Scientist: The target is a STAS-like domain-containing protein from Weissella, or possibly one domain of it, and the binder is a nanobody.

Target sequence: MKEQVIKLFEILGKEKGLDQHDGEIIHEIIATNIKNQTKSIVDFSGLSVIPSFFINHAIGQLYSEYSSNTLNDYVSFDVDTLTPTQIKQIKIAMSIARTQLSSEELDADER

Starting nanobody: QVQLVESGGGLVQAGASLRLSCAASGSINGISPRGLGWYRQAPGKQRELVAAIDVWDDSTNYADSVKGRFTISRDRAKNMVYLQMNSLKPEDTAVYYCNFSRYDGDYVEESWGQGTQVTVSS

Folding the sequences together gives this model.
């Protein structure tokens, strides 16, 4: 399988202040790689703050287009480029993205 | 997919040590939280967690019955997971299973090894 390292700092030119538009840029790169059967390995080197809404727009919203199995086959985080605090931030952001799916399932059951 | 093969089980006397190994094949990285771990099942009992290690930050979790005696570790380069079992007791007799767990919201997807027998004689 082809692999591409997605170096966020090199692509975005920012160490902090990441916004929704930055997330959409990364999302399109990853989505294109999935279509081309290329694995994306996300490299966080050079970033100081990683907001949860950035991760949600870049990666979390891929759950609306692809199964969890597909995403886990084609997308990974280079955890060696993250601090322990940043790992916690990413765990929270990804839990929120998956919780949105679970909340929809729970609401449907209650109806 | 992740495939798991255990080794290192055997028959030992109480008080002895044993090291279990688990070879993981395939990519264990991804975007969902995930762990590697050891479970055990004694005859007539339910399978129980022994030790687990988080793939992202290497944090560990142990069953109370093994704390201070067992140590889980891994070699990231070789995709190996180890369970060092010290001060073994007859109560540790069980089939030990390597496990990979991926947490996708409320669902857990799991892969299991075939198991390796550990028998501790008094």

Where do they meet?

Colleague: At a site formed mainly by helices and strands. Target residues Tyr63, Leu71, Val75, Phe77, Ile87 and Met94 offer nonpolar surface, alongside polar Ser68, Asn69, Asn72, Lys91 and Arg98. Numbering is sequential along each chain and follows no antibody scheme. All structures and outcomes here are computed, with no experimental support.

Scientist: Binder Trp56, in CDR2, rests against target Phe77, Val79, Ile87, Ile90 and Lys91. Is predicted binding better after p.Trp56Tyr, or not?

Colleague: Not. It's predicted to be far worse than the start, and the mutant has no reliable placement on the target. Tyrosine's smaller, more polar ring probably covers this greasy patch less well.

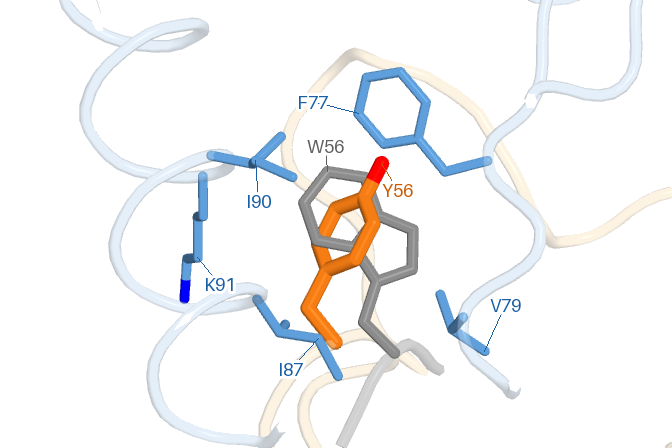
The p.Trp56Tyr change, old side chain gray and new orange, with target Phe77, Val79, Ile87, Ile90 and Lys91 in blue. These views use one predicted model apiece and draw its polar contacts as dashes; the description keeps to bonds found in a majority of the models.

Scientist: Binder Gly35, in CDR1, has no lasting contact with the target. What's your best estimate: does p.Gly35Ser strengthen, weaken or preserve binding?

Colleague: Strengthens, by this estimate, so this becomes the best design so far. Serine makes no lasting contact either, leaving the gain unexplained by the interface. It may steady the loop, since it allows fewer backbone shapes than glycine.

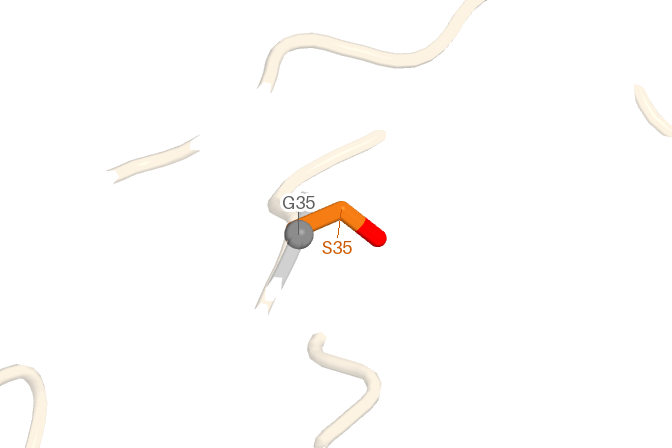
The p.Gly35Ser change, with no target residue near enough to draw.

Scientist: With Ser35 in place, binder Trp56 lies against target Phe77, Val79, Ile87 and Lys91. Estimate whether p.Trp56Phe improves, impairs or maintains binding.

Colleague: Likely impairs, and severely. No convincing bound arrangement emerges. Phenylalanine has no hydroxyl, so tyrosine's polarity can't be the whole story. Both results suggest that the patch needs tryptophan's broad double ring.

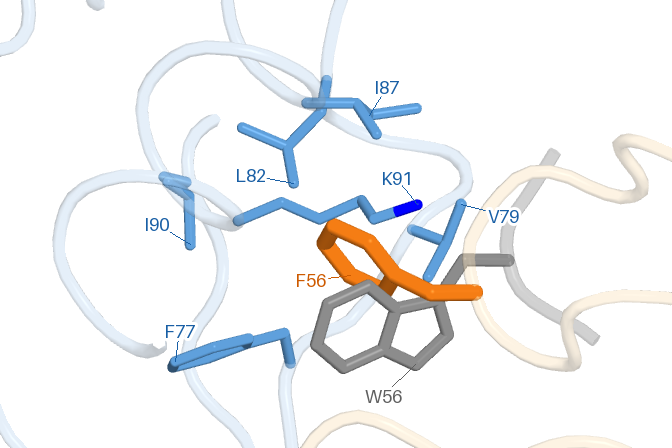
The p.Trp56Phe change amid target Phe77, Val79, Leu82, Ile87, Ile90 and Lys91.

Scientist: Binder Pro33, in CDR1, now only grazes target Arg98. Evaluate the effect of p.Pro33Tyr on affinity.

Colleague: Predicted affinity decreases sharply, and the complex can't be modelled with confidence. Proline restricts the backbone, so it may matter more for the loop's shape than for what it touches. Tyrosine could also be too bulky.

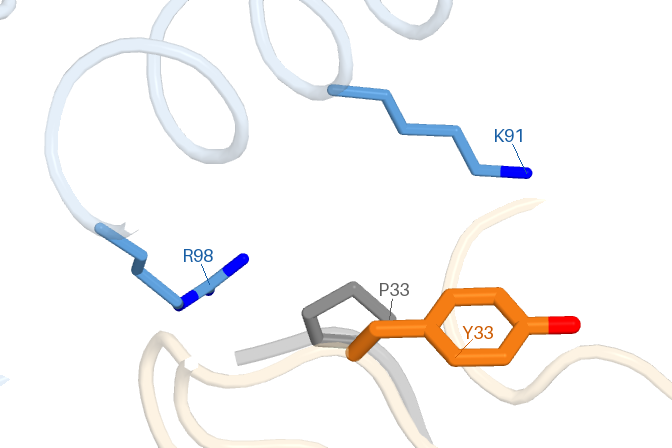
The p.Pro33Tyr change near target Lys91 and Arg98.

Scientist: Binder Ser32 hydrogen-bonds to target Asn72 through both backbone and side chain. I only have budget for mutants that improve binding. Does p.Ser32Tyr qualify?

Colleague: It doesn't; predicted binding goes far down. Tyrosine leans on target Tyr63 and Met94 but gives up the bonds to Asn72. Binder Ile31 loses its backbone bond to Asn72 too, and binder Arg102 its bond to target Asn69. New contacts from binder Gly30, Pro33 and Trp56 don't compensate. The large ring seems to displace the loop from its polar anchor.

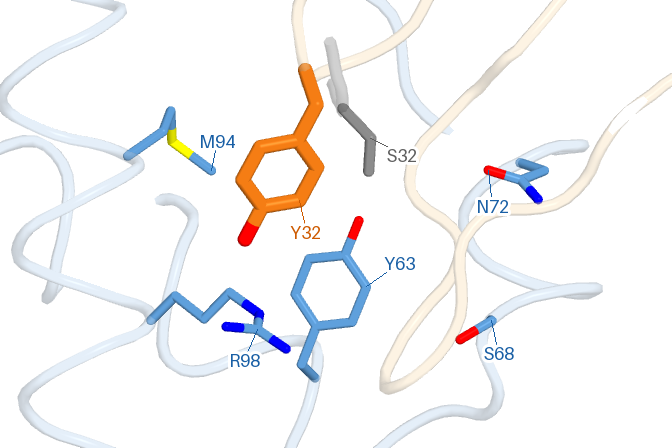
The p.Ser32Tyr change with target Tyr63, Ser68, Asn72, Met94 and Arg98.

Scientist: Binder Ser35 still has no stable partner on the target. Is binding expected to be better after p.Ser35Ala, or not?

Colleague: Not. It's predicted to be worse, so serine stays. Alanine has no partner either, and contacts don't explain the difference. Simply replacing glycine may not be enough; serine's hydroxyl perhaps helps organize the nanobody itself.

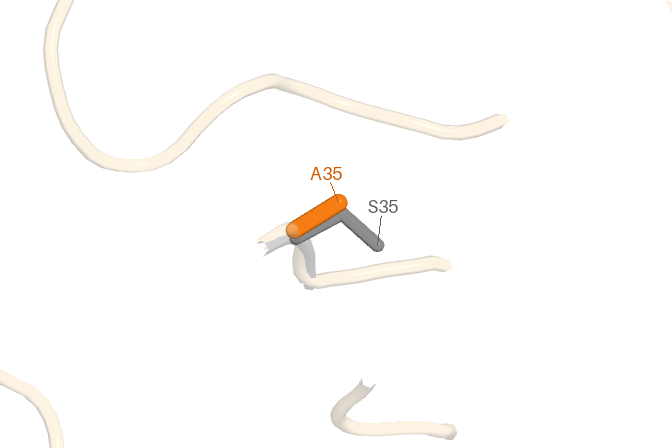
The p.Ser35Ala change, with no target residue within drawing range.

Scientist: In CDR3, binder Glu109 just brushes target Asn69. Would you estimate that p.Glu109Leu strengthens, weakens or preserves binding?

Colleague: Weakens it greatly, by this estimate. Leucine brushes Asn69 just as lightly, so the contacts offer no explanation. A wholly nonpolar side chain may be ill suited to this edge of the interface.

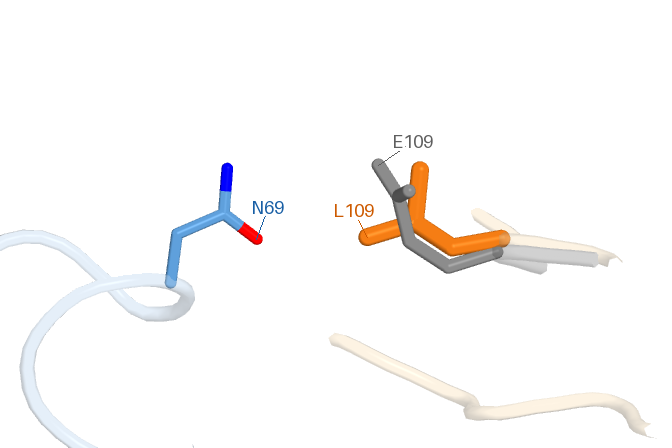
The p.Glu109Leu change beside target Asn69.

Scientist: Binder Ile31 nestles among target Ile59, Tyr63, Leu71, Val75, Phe77 and Met94, with backbone hydrogen bonds to Asn72 and Arg98. Estimate whether p.Ile31Val improves, impairs or maintains binding.

Colleague: Likely maintains, and without a gain Ile31 stays. Valine no longer reaches target Ile59 or Tyr63 and drops the Arg98 bond, but keeps the rest, while binder Trp56 picks up target Ile90. Valine branches next to the backbone as isoleucine does, which probably preserves the essential fit.

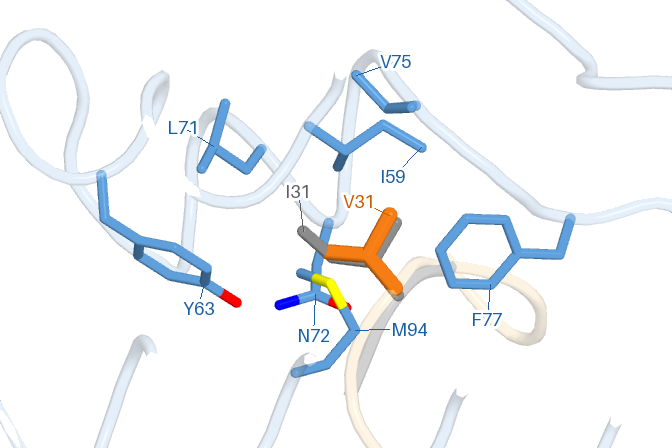
The p.Ile31Val change among target Ile59, Tyr63, Leu71, Val75, Phe77 and Met94.

Scientist: Back at binder Ser32, with its bonds to target Asn72, what does p.Ser32Gly do to affinity?

Colleague: Computed affinity decreases. Glycine keeps the backbone bond but has no hydroxyl to offer, and binder Ile31 loses its own bond to Asn72. Binder Ser27, Ile31 and Trp56 gain contacts with target Lys39, Ser76 and Ile90, respectively. I infer that these count for less than a firm hold on Asn72.

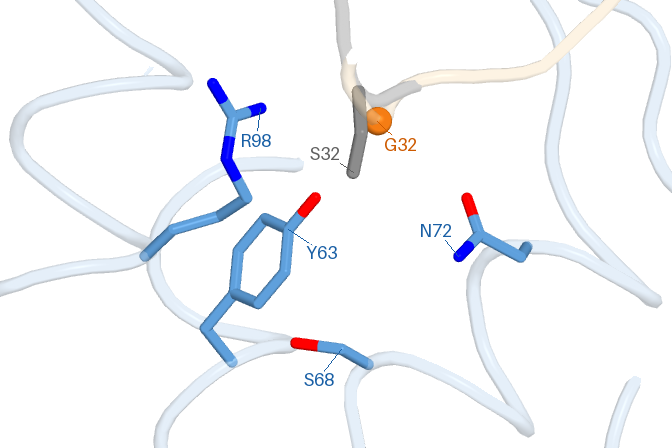
The p.Ser32Gly change with target Tyr63, Ser68, Asn72 and Arg98.

Scientist: Binder Gly30 skims target Asn72, Val75, Ser76 and Phe77. If I can pay only for improvements, does p.Gly30Pro qualify?

Colleague: It doesn't; modelled binding goes down. Proline presses on target Asn72, while binder Ile31, Ser32 and Arg34 each lose a hydrogen bond to that residue. Ile31 bonds instead to the backbone of target Val75, and Ser32 to target Arg98. The rigid ring apparently pushes the loop into a less favorable arrangement.

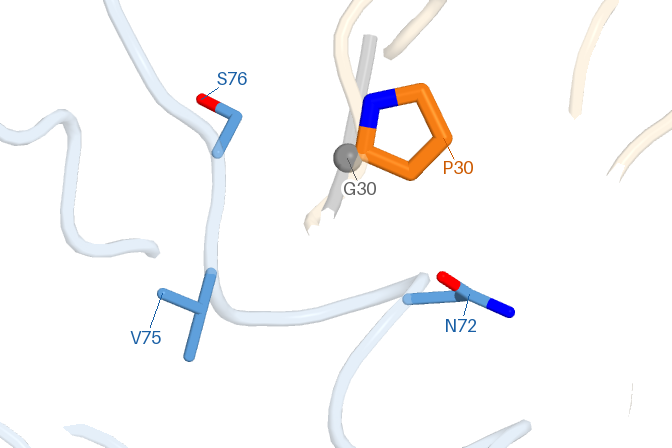
The p.Gly30Pro change near target Asn72, Val75 and Ser76.

Scientist: Binder Ile31 fills the nonpolar pocket around target Leu71, Phe77 and Met94. Is predicted binding better after p.Ile31Leu, or not?

Colleague: Not. The prediction is far worse, with no dependable binding position. Leucine is the same size as isoleucine but branches farther from the backbone. Given that valine is tolerated, shape seems to matter more here than volume.

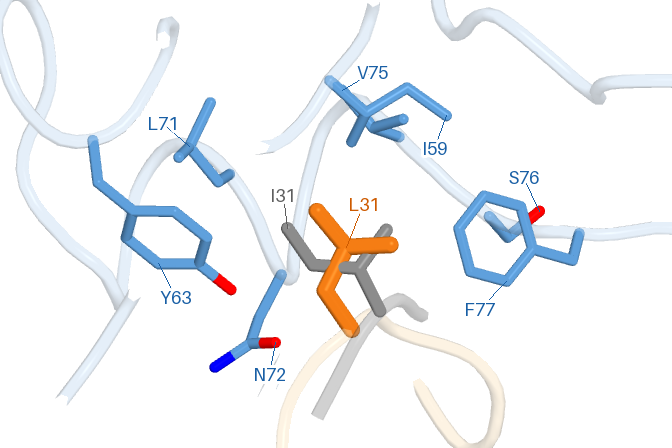
The p.Ile31Leu change among target Ile59, Tyr63, Leu71, Val75 and Phe77.

Scientist: Binder Pro33 has only its glancing contact with target Arg98. By your best estimate, does p.Pro33Leu strengthen, weaken or preserve binding?

Colleague: Weakens, by this estimate, and by a lot. Where the nanobody sits becomes uncertain. An aliphatic replacement fares like the aromatic one, consistent with a need for proline's constrained backbone or its compactness.

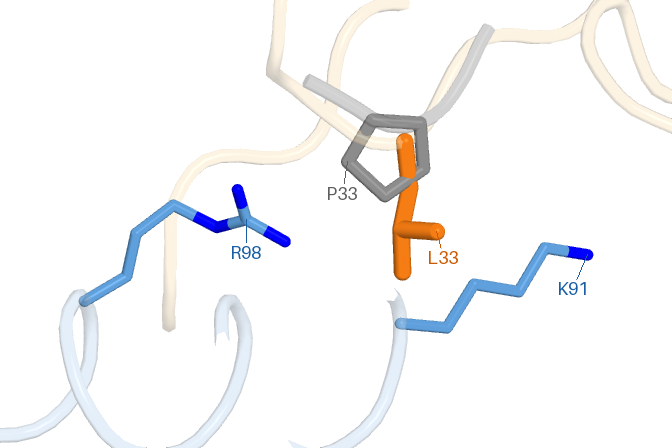
The p.Pro33Leu change beside target Lys91 and Arg98.

Scientist: Binder Tyr103, in CDR3, hardly reaches target Arg98. Estimate whether p.Tyr103Gly improves, impairs or maintains binding.

Colleague: Likely impairs it badly, leaving no trustworthy model of the complex. So faint a contact can't account for that. The ring may support the nanobody's own loops, and glycine could leave CDR3 too flexible.

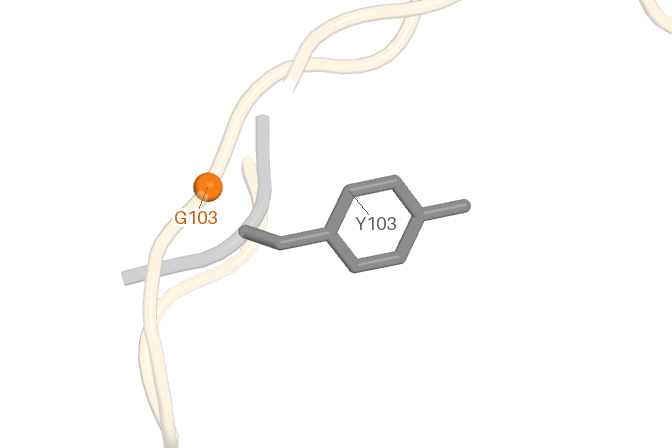
The p.Tyr103Gly change, with no target residue close enough to show.

Scientist: Binder Arg34, in CDR1, hydrogen-bonds to target Asn72. Evaluate the effect of p.Arg34Ser on affinity.

Colleague: Predicted affinity increases, and the best design so far now carries Ser34 with Ser35. The new serine has no persistent target contact, and binder Arg102 loses its bond to target Asn69. However, binder Gly30 gains a backbone-to-backbone bond with target Phe77, and binder Gln1 and Ser27 reach target Asp73. Removing a long, charged side chain may let CDR1 settle against the target's strand.

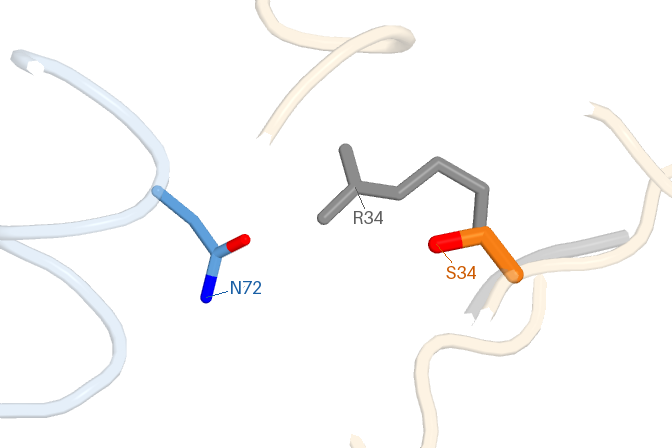
The p.Arg34Ser change beside target Asn72.

Scientist: In that design, binder Ser32 retains its bonds to target Asn72. Does p.Ser32Arg earn a place in my budget for improved binders?

Colleague: It doesn't; predicted binding falls steeply. Arginine lies against target Tyr63 and Ser68 and hydrogen-bonds to Ser68 and Asn72. Yet the backbone bonds from binder positions 31 and 32 to Asn72 disappear, as do the new contacts with target Asp73. Every replacement of Ser32 so far disturbs the loop's backbone bonding to Asn72, which a small polar side chain seems to support best.

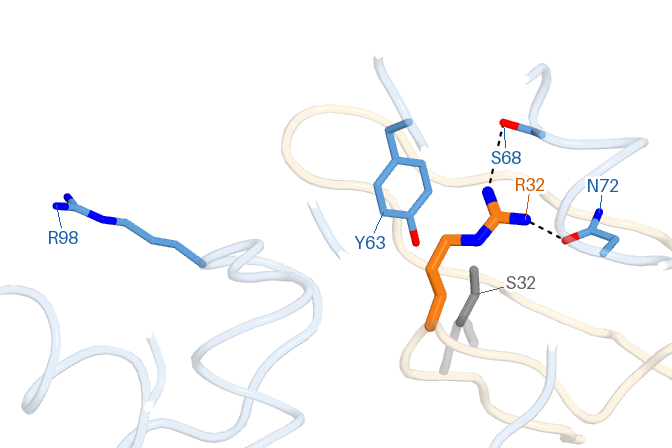
The p.Ser32Arg change with target Tyr63, Ser68, Asn72 and Arg98.

Scientist: Binder Ile31 still occupies its pocket and bonds to target Asn72. With Ser34 now present, is predicted binding better after p.Ile31Leu, or not?

Colleague: Not. It's predicted to be worse, though this time the contacts can be read. Leucine keeps most of the pocket and adds a backbone bond to target Arg98, but misses Met94. Binder Gln1, Gly30 and Asp104 lose hydrogen bonds to target Asp73, Phe77 and Tyr63, respectively. Its different branching probably shifts how the nanobody sits.

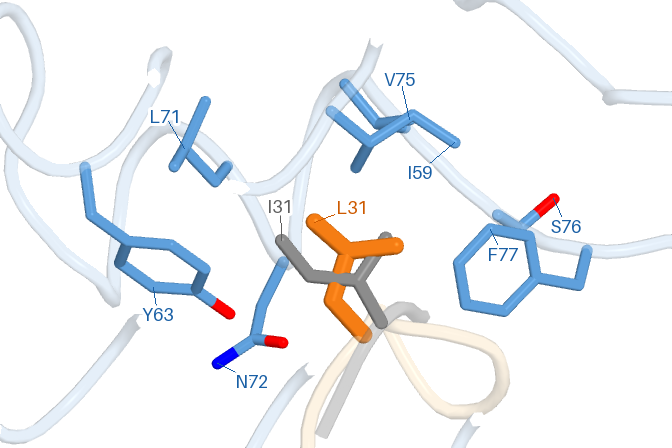
The p.Ile31Leu change with target Ile59, Tyr63, Leu71, Asn72, Val75 and Phe77.

Scientist: Binder Glu109 remains in marginal contact with target Asn69. Could you estimate whether p.Glu109Thr strengthens, weakens or preserves binding?

Colleague: Strengthens, by this estimate, so Thr109 joins the best design so far. Threonine has no regular target contact, but binder Arg102 regains its bond to Asn69. Binder Gln1 loses its bond to target Asp73, and binder Asp104 its packing against target Tyr63. Given leucine's result in an earlier design, losing the charge is unlikely to be enough. A short polar residue may help position Arg102.

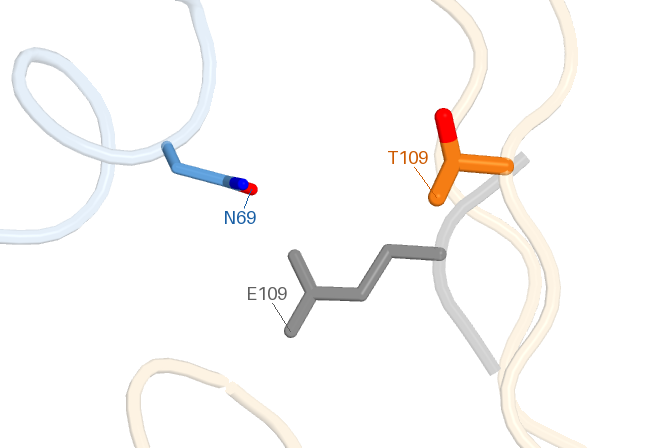
The p.Glu109Thr change near target Asn69.

Scientist: Binder Arg102 now bonds to target Asn69 and lies against Asn72. How does p.Arg102Gln affect affinity?

Colleague: Computed affinity decreases greatly. Glutamine scarcely meets either residue. In CDR1, binder Ser27, Gly30 and Ile31 also lose contacts with target Asp73, Phe77 and Ile59, respectively. Arginine's reach and hydrogen-bonding tip probably brace the interface in a way the shorter, neutral glutamine can't.

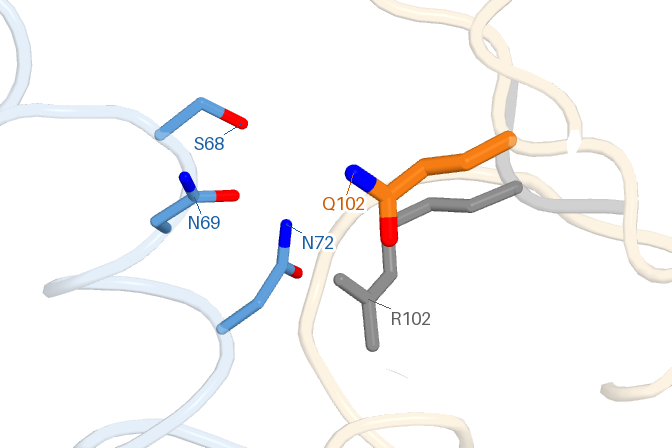
The p.Arg102Gln change with target Ser68, Asn69 and Asn72.

Scientist: Binder Tyr107, in CDR3, makes only slight contact with target Arg98. On my improvements-only budget, does p.Tyr107Arg qualify?

Colleague: It doesn't; predicted binding is about flat, so Tyr107 stays. Arginine finds no consistent partner on the target. That such different side chains perform alike suggests this position contributes little to the interface.

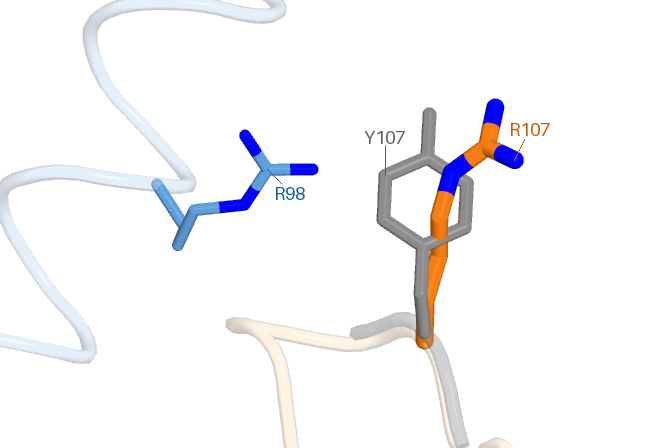
The p.Tyr107Arg change near target Arg98.

Scientist: Which design is best overall?

Colleague: The one combining p.Arg34Ser, p.Gly35Ser and p.Glu109Thr. It's predicted to bind far better than the start, and its interface is modelled with confidence.

Its sequence is: QVQLVESGGGLVQAGASLRLSCAASGSINGISPSSLGWYRQAPGKQRELVAAIDVWDDSTNYADSVKGRFTISRDRAKNMVYLQMNSLKPEDTAVYYCNFSRYDGDYVTESWGQGTQVTVSS

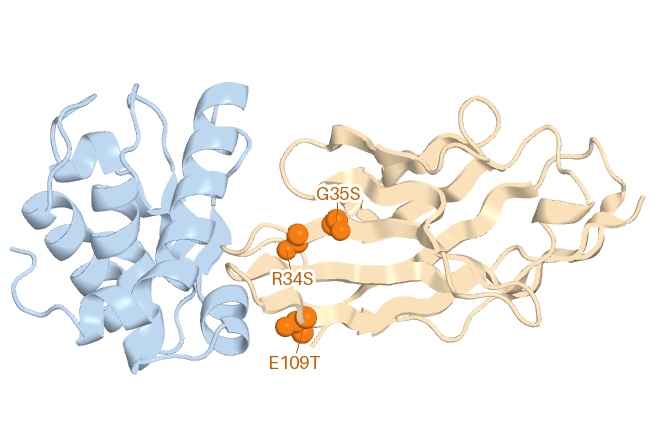
The whole final complex, target pale blue and binder pale orange, with side chains that differ from the start as orange spheres.

Scientist: So what does this target want from a binder?

Colleague: The predictions favor closely fitting nonpolar anchors. Binder position 31 suits isoleucine, or valine with its similar branching, in the pocket around target Leu71, Val75, Phe77 and Met94. Binder position 56 suits tryptophan, spread over target Phe77, Val79, Ile87, Ile90 and Lys91.

Around those anchors they favor a polar network. Binder Ser32 and the Ile31 backbone hold target Asn72, binder Gly30 pairs with the backbone of target Phe77, and binder Arg102 reaches target Asn69. In the final model, binder Asp54 and Asp57 also form salt bridges with target Lys91, and binder Asp104 bonds to target Tyr63 and Ser68, though no mutant tests those aspartates. The predicted gains come from small hydroxyl-bearing residues at binder positions 34, 35 and 109, which seem to act indirectly.

Scientist: And what should a design avoid?

Colleague: On the binder, the predictions disfavor smaller rings at 56, leucine at 31 or 109, proline at 30, alanine at 35, glutamine at 102, and either bulk or glycine at 32. They also favor keeping Pro33 and Tyr103, since a residue with little target contact may still shape the loop that carries the interface.